Nanobody variants against a Bacillus peptide ABC transporter substrate-binding protein

Target sequence, possibly a single domain of the protein: MEFLMTEKQKQFYWKKKRLVELKLQGLTHKQVREQLNEELREKGIKEVSLSYVKVYWHQFNKQQNG

Starting nanobody (VHH) sequence: ELQLVESGGGLVQAGGSLTVSCAASGFTFSTSPMGWSRQAPGKERELVAMISRSGFTIYADTVEGRFTISRDNAKNTLYLQMNSLKPEDTAMYYCVANVLSGRSPDAESSTYWGQGTQVTVSG

Predicted structure:
Amino acid sequence: MEFLMTEKQKQFYWKKKRLVELKLQGLTHKQVREQLNEELREKGIKEVSLSYVKVYWHQFNKQQNG
Amino acid sequence: ELQLVESGGGLVQAGGSLTVSCAASGFTFSTSPMGWSRQAPGKERELVAMISRSGFTIYADTVEGRFTISRDNAKNTLYLQMNSLKPEDTAMYYCVANVLSGRSPDAESSTYWGQGTQVTVSG
């Protein structure tokens, strides 16, 4: 996986992984957005919308392992 | 009443393996994302493994390749197989359940933790 990943792809997977981590810590969608955006800003990465958080959390709950 | 009861913790030598389990009741297990969180003394709680309702898994970088989360929806049981254990894996391990309030992307959820099971890695 990592051998073929661009910097943009690495950011994509990190954002989704971190989002799921924060949701499972018990944060609301708004709180996840706030915390995730603080971390993204520190990394110099574009912030995400509230809709991004809602949609990806919904997608995570629908995904099947392999 | 929602209950999460962890078991299987104990003392193990560095390099060893251990499986912890979580028995769940009082909610619809098969539709709930689940996870394992750990907390060492003096440290913040760390979510180490996550699993969706259908078995998609995500791991913290600190445990990837060594830990495997799994679920048995028929038995309402969550597992964490821990291999190649290190002293820094020493912590109280908590079962985490996320119970969704609805089916839409707007739905919020509530997160519940169990009482934990102690894993101590010596050496």
């Amino acid at each position: 996986m990592e051998f073929l990943m661009t910097e943009k792809q690495k950011q994509f997977y990190w954002k989704k992984k971190r989002l799921v981590e924060l949701k499972l810590q018990g944060l609301t969608h708004k709180q996840v957005r706030e915390q995730l955006n603080e971390e993204l800003r520190e990394k110099g990465i574009k912030e995400v919308s509230l809709s991004y958080v809602k949609v990806y959390w919904h997608q995570f709950n629908k995904q099947q392992n392999g | 009443e929602l209950q999460l009861v962890e078991s299987g913790g104990g003392l193990v030598q560095a390099g060893g393996s251990l499986t912890v389990s979580c028995a769940a009741s009082g909610f619809t297990f098969s539709t709930s994302p689940m996870g394992w969180s750990r907390q060492a003394p003096g440290k913040e709680r760390e979510l180490v493994a996550m699993i969706s309702r259908s078995g998609f898994t995500i791991y913290a970088d600190t445990v990837e390749g060594r830990f495997t989360i799994s679920r048995d929806n028929a038995k309402n049981t969550l597992y964490l197989q821990m291999n190649s254990l290190k002293p820094e894996d020493t912590a109280m391990y908590y079962c985490v359940a996320n119970v969704l309030s609805g089916r839409s992307p707007d739905a919020e959820s509530s997160t519940y933790w169990g009482q934990g099971t102690q894993v101590t890695v010596s050496g």

The site was largely helical. In the starting design, binder M50, F56 and I58 of CDR2 lay across a surface formed by target K17, V20, E21, L24, F60 and Q63, while binder P33, N98 and L100 gathered around target W57. Binder D61, D106 and E108 formed salt bridges with target K17, K54 and K23, respectively. Residues are numbered sequentially along each chain, without an antibody numbering scheme.

All structures and outcomes were predicted computationally, and none was tested by experiment. Each design was made from the running best, initially the starting nanobody, and its edits were carried forward only if it ranked higher.

Design 1. With E108K introduced, the predicted affinity for the target fell. Binder E108, in CDR3, had paired with target K23, rested against T28 and H29, and hydrogen-bonded to the H29 backbone. The variant could not be placed reliably, but putting a positive charge beside K23 plausibly turned an attraction into a repulsion.

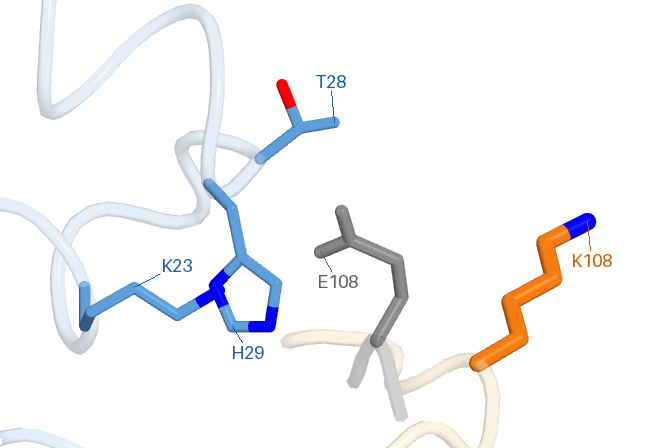
E108K overlaid on the earlier pose beside target K23, T28 and H29, with the old side chain gray, the new one orange and target residues blue. Each close-up shows one of several predicted models, with close polar atoms joined by dashes; the description keeps to bonds found in a majority of the models.

Design 2. The S109T edit was predicted to leave affinity about the same. Binder S109, in CDR3, had only grazed target K23 and W57, and threonine grazed K23 alone. Elsewhere, binder S52 and S54 gained hydrogen bonds to the target backbone at F60 and N61, while A107 and E108 lost theirs to target H29. These changes may have offset each other, and the edit was not kept.

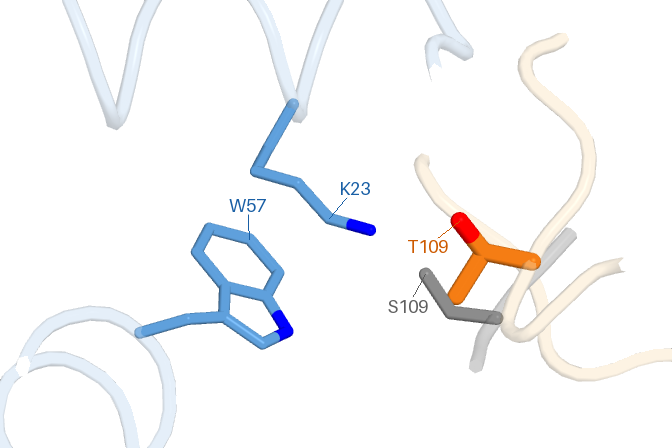
S109T with target K23 and W57.

Design 3. Given S52D + I58L, the variant was expected to fall far short of the running best in binding. Both CDR2 residues had contacted target F60, and I58 had also covered K17 and V20. No dependable pose emerged. Burying a charged aspartate against a phenyl ring could be costly, although this design did not separate the two edits.

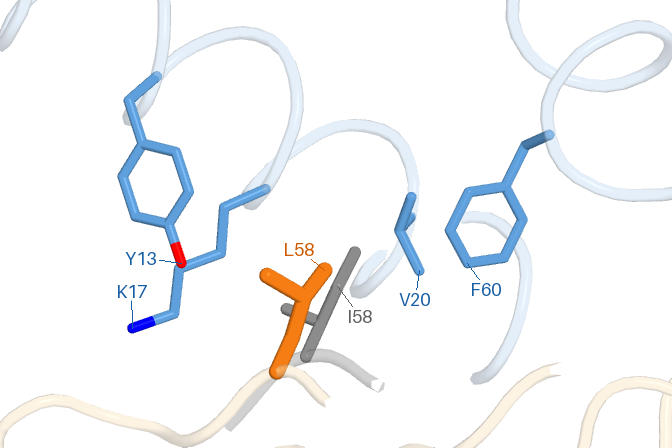
I58L with target Y13, K17, V20 and F60.

Design 4. In a word, the prediction for R103Y + S109P was worse. These CDR3 residues had made only glancing contact, R103 with target H58 and S109 with target K23 and W57, so lost contacts offered little explanation. The variant's placement was uncertain. Proline may have restricted the loop's shape, but an effect of the tyrosine could not be excluded.

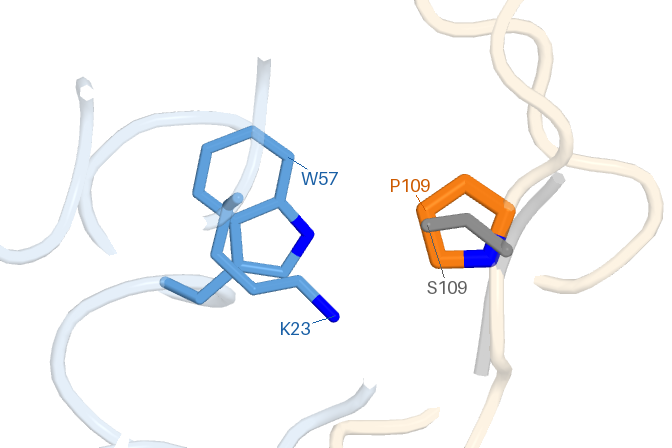
S109P with target K23 and W57.

Design 5. With Y59L introduced, the modelled affinity held steady. Binder Y59, in CDR2, had hydrogen-bonded to target K17 through its backbone, and leucine did the same. A main-chain contact can survive a change of side chain, which probably explained the tolerance. The running best retained tyrosine.

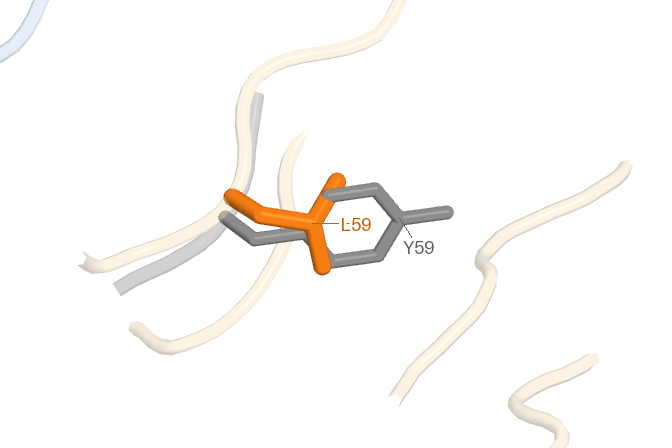
Y59L, with no target residue near enough to be drawn.

Design 6. The I51H + T111Y edits severely compromised predicted affinity. Binder I51, in CDR2, had scarcely reached target F60, whereas T111, in CDR3, had sat against target Q25 and G26. The complex could not be modelled with confidence. Histidine might have disturbed the nanobody's own packing, or tyrosine might have been too large to sit so near the target backbone.

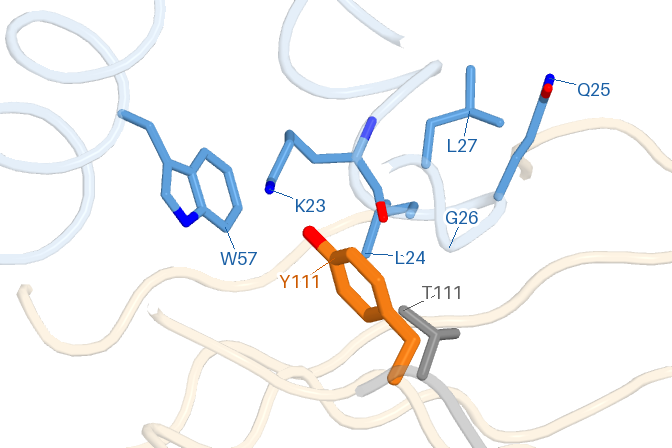
T111Y with target K23, L24, Q25, G26, L27 and W57.

Design 7. Given T111L alone, the variant was expected to bind less well than the running best. Leucine removed the hydroxyl and lengthened the side chain facing target Q25 and G26. There was no reliable pose to inspect, but the result suggested that this spot suited a small, polar residue better than a larger hydrophobic one.

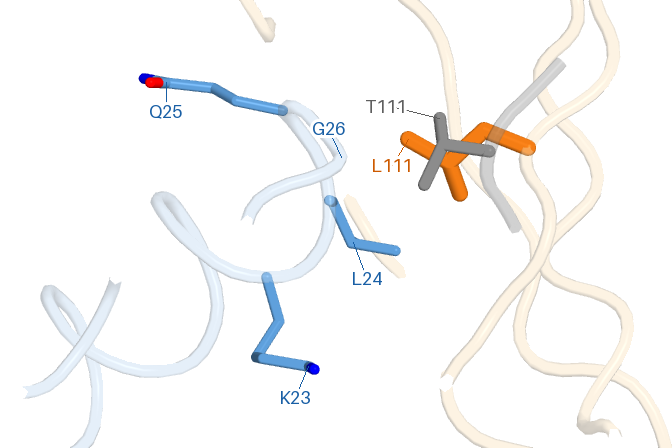
T111L with target K23, L24, Q25 and G26.

Design 8. The computed verdict on M50N + E108R was far worse. Binder M50 had spanned target V20, E21 and L24, and E108 had paired with target K23. Asparagine offered a shorter, polar side chain to a mostly nonpolar patch, while arginine reversed the charge at 108, as lysine had. Either could have contributed, and the new contacts remained uncertain.

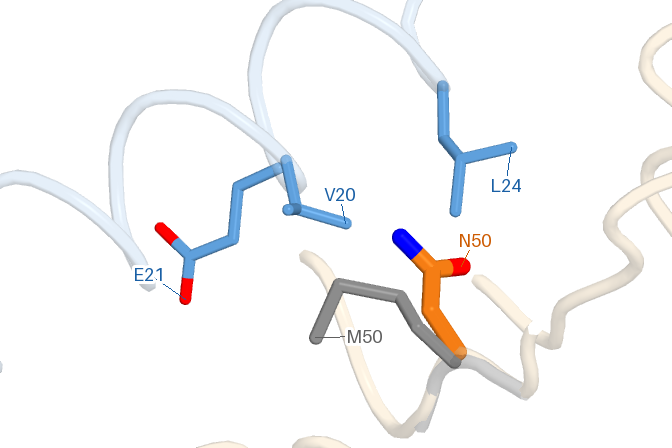
M50N overlaid on the earlier pose beside target V20, E21 and L24.

Design 9. With S54N introduced, the predicted affinity rose. Binder S54, in CDR2, had hydrogen-bonded to the backbone of target Q63. Asparagine bonded to the backbone of K62 instead and lay against K62 and Q64, while binder P33 gained contact with target N61. The longer amide appeared to fit the end of the target helix, where backbone groups are often free to take a partner. S54N was carried forward.

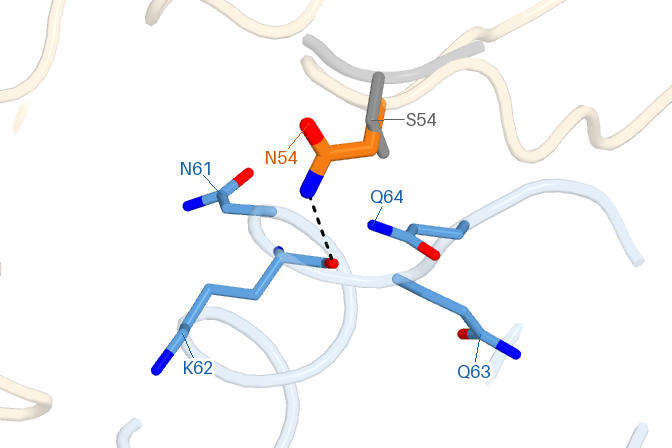
S54N with target N61, K62, Q63 and Q64.

Design 10. The I58L edit left the computed affinity essentially unchanged. Leucine preserved the contacts with target K17, V20 and F60 and added Y13, and binder T111 gained a hydrogen bond to the backbone of target G26. These additions brought no clear benefit, and the edit was dropped. Its neutrality pointed to S52D as the likelier liability in design 3, although that design had lacked S54N.

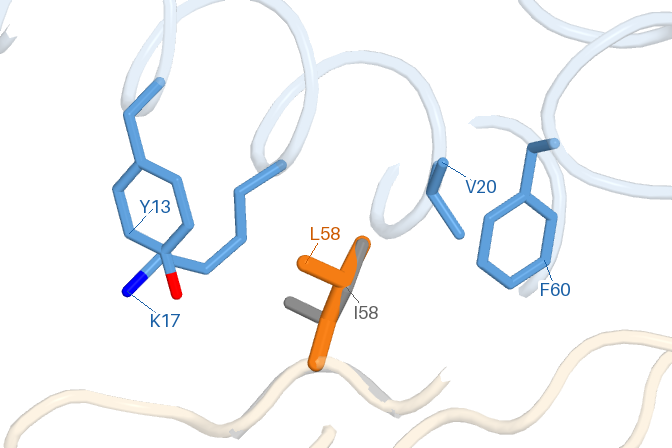
I58L with target Y13, K17, V20 and F60.

Design 11. Given D106E + T111M, the variant was expected to fall short of the running best. Glutamate at binder position 106 kept the salt bridge to target K54. In the running best, T111 hydrogen-bonded to the backbone of target K23 and touched L24 and Q25, whereas methionine touched L24 and G26 without that bond. New contacts from binder R53 and N54 did not compensate. Loss of the threonine was a plausible cause, consistent with design 7, but was not isolated here.

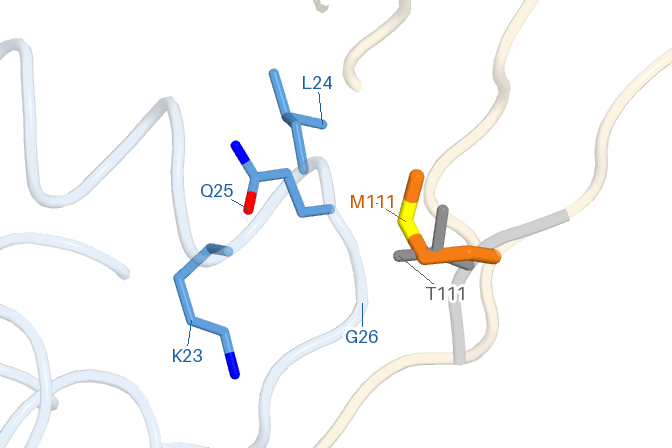
T111M with target K23, L24, Q25 and G26.

Design 12. In a word, the prediction for I58M + R103S was better. Methionine kept contact with target K17 and V20 and reached K16, giving up F60 in this model. Serine, like the arginine before it, only brushed target H58, and binder T111 gained a hydrogen bond to the backbone of target L24. A flexible, unbranched chain at 58 may have followed the helix surface more closely, but neither edit could be credited alone. Both joined S54N in the running best.

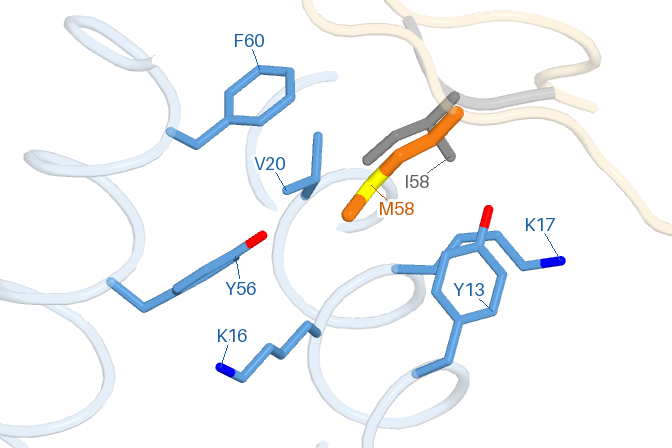
I58M with target Y13, K16, K17, V20, Y56 and F60.

Design 13. With N98Q + L100P introduced, the modelled affinity fell. Both CDR3 residues had leaned on target W57. Glutamine retained contact with W57 and L24 and added a hydrogen bond to the K23 backbone, but proline made no lasting target contact. Binder T111 also shifted from target L24 and Q25 to G26. Proline may have reshaped the loop, although the longer glutamine could also have displaced its neighbors.

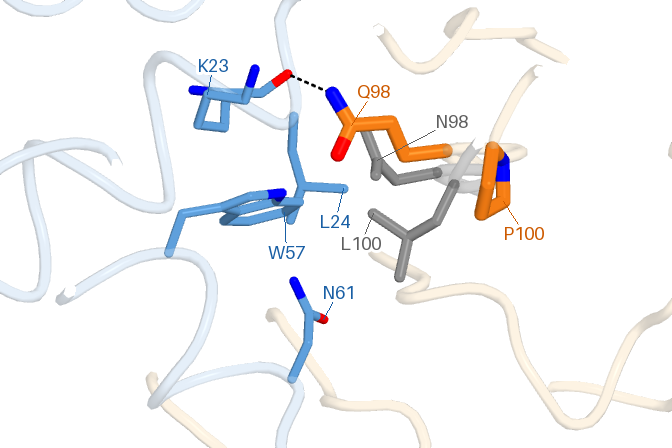
N98Q + L100P with target K23, L24, W57 and N61.

Design 14. The S52M + Y59R edits sharply reduced predicted affinity. Binder S52 had fitted against target F60 and hydrogen-bonded to the Q63 backbone, while the backbone of Y59 had bonded to target K17. No trustworthy pose was obtained. Methionine added bulk and removed the hydroxyl, and arginine brought positive charge near K17, so either could have been responsible.

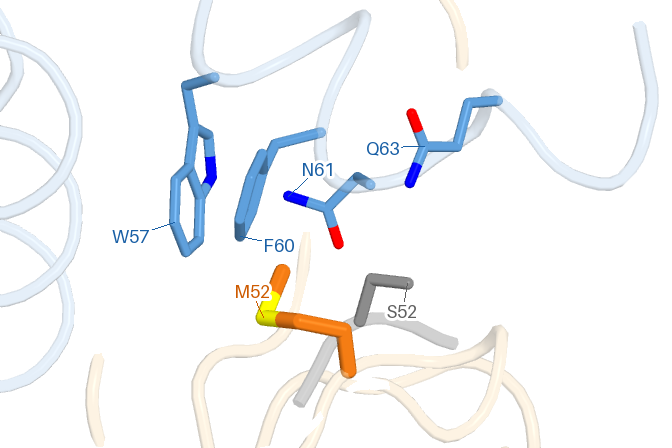
S52M with target W57, F60, N61 and Q63.

Design 15. Given F56Y + S109D, the variant was expected to surpass the running best by a wide margin. Where binder S109 had hardly engaged the target, aspartate formed a salt bridge with K23 and a hydrogen bond with W57. Tyrosine at binder position 56 kept target F60 and Q64 and added Q63. The backbones of binder T31 and R53 gained hydrogen bonds to target N61, although some CDR3 contacts were lost, including that of L100 with target W57. A carboxylate suits both a lysine and an indole NH, making D109 an attractive explanation, but the edits were not tested separately. Both were carried forward.

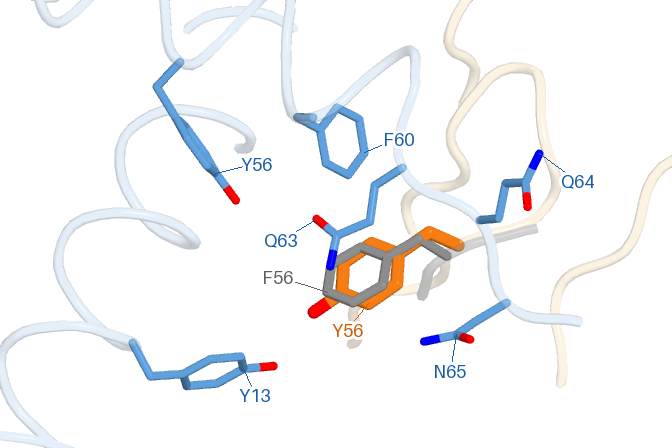
Binder F56Y with target Y13, Y56, F60, Q63, Q64 and N65.

Design 16. The computed verdict on S52R was far worse. Serine had contacted target F60 and N61 and bonded to the Q63 backbone. Arginine lay against F60 and Q63 and bonded to the F60 backbone instead. Despite gains elsewhere, binder T31 and R53 lost backbone hydrogen bonds to target N61. This single edit suggested that position 52 had to stay small for the surrounding loops to seat closely.

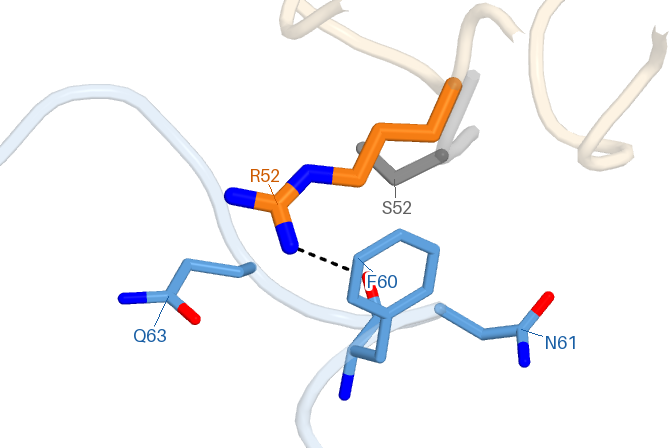
S52R with target F60, N61 and Q63.

Design 17. With M58F + N98W introduced, the predicted affinity fell steeply. Binder M58 had lain among target K16, K17, V20 and, in the current running best, F60, while N98 had adjoined target W57. The variant had no well-defined pose. Rigid aromatic rings may have overfilled one or both spaces.

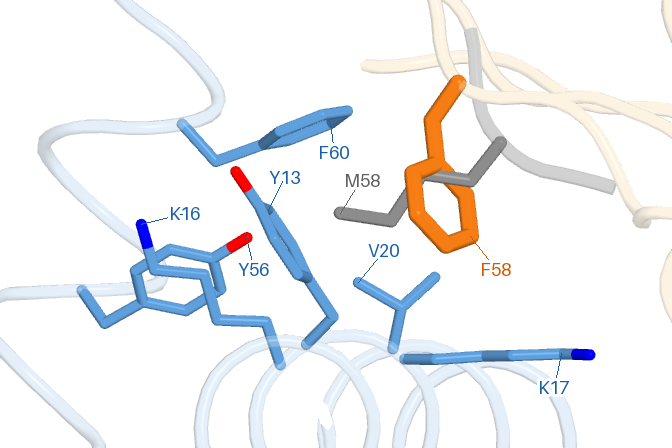
M58F with target Y13, K16, K17, V20, Y56 and F60.

Design 18. The I51P + M58D edits greatly weakened predicted binding, and the nanobody shifted on the target. Aspartate kept only target K17, losing K16, V20 and F60. Proline contacted target L24 and F60, where isoleucine had merely skimmed F60, but binder M50 lost L24 and S52 lost F60. A charge on the nonpolar patch, or a proline distorting the start of CDR2, could have driven the rearrangement.

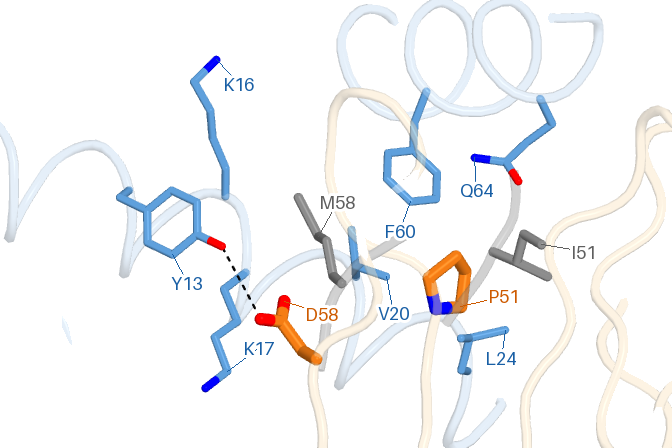
I51P + M58D with target Y13, K16, K17, V20, L24, F60 and Q64.

The best overall was design 15, carrying S54N + F56Y + I58M + R103S + S109D. It ranked far above the start in predicted binding, and its interface was modelled with confidence.

Final nanobody sequence: ELQLVESGGGLVQAGGSLTVSCAASGFTFSTSPMGWSRQAPGKERELVAMISRNGYTMYADTVEGRFTISRDNAKNTLYLQMNSLKPEDTAMYYCVANVLSGSSPDAEDSTYWGQGTQVTVSG

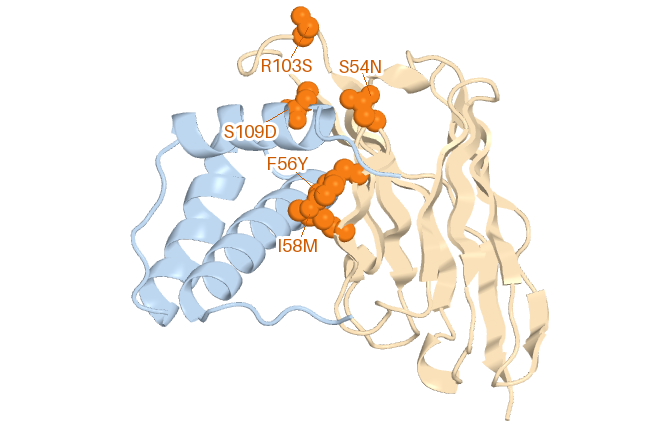
The whole final complex, with the target pale blue, the binder pale orange and side chains that differ from the start as orange spheres.

Taken together, the predictions favored a binder that covered target V20, L24 and F60 with nonpolar CDR2 side chains: methionine at binder position 50, an aromatic ring at 56, and methionine or a similarly sized aliphatic residue at 58. Beside these, they favored a small serine at 52 and asparagine at 54, which hydrogen-bonded to the target backbone at Q63 and K62. Binder position 59 acted through its main chain and tolerated leucine.

The target's lysines were met by acidic residues, with binder D61 at K17, D106 at K54 and D109 at K23. D109 held the salt bridge that E108 had made at the start, and joined binder P33 and N98 around target W57. At binder position 111, the predictions favored a compact threonine able to bond to the target backbone.

The clearest things to avoid, each predicted from a single edit, were arginine at binder position 52, lysine at 108 and leucine at 111. Paired edits argued less directly against other large or charged residues at 52, asparagine at 50, aspartate or phenylalanine at 58, added bulk at 98 or 111, and proline at 51, 100 or 109.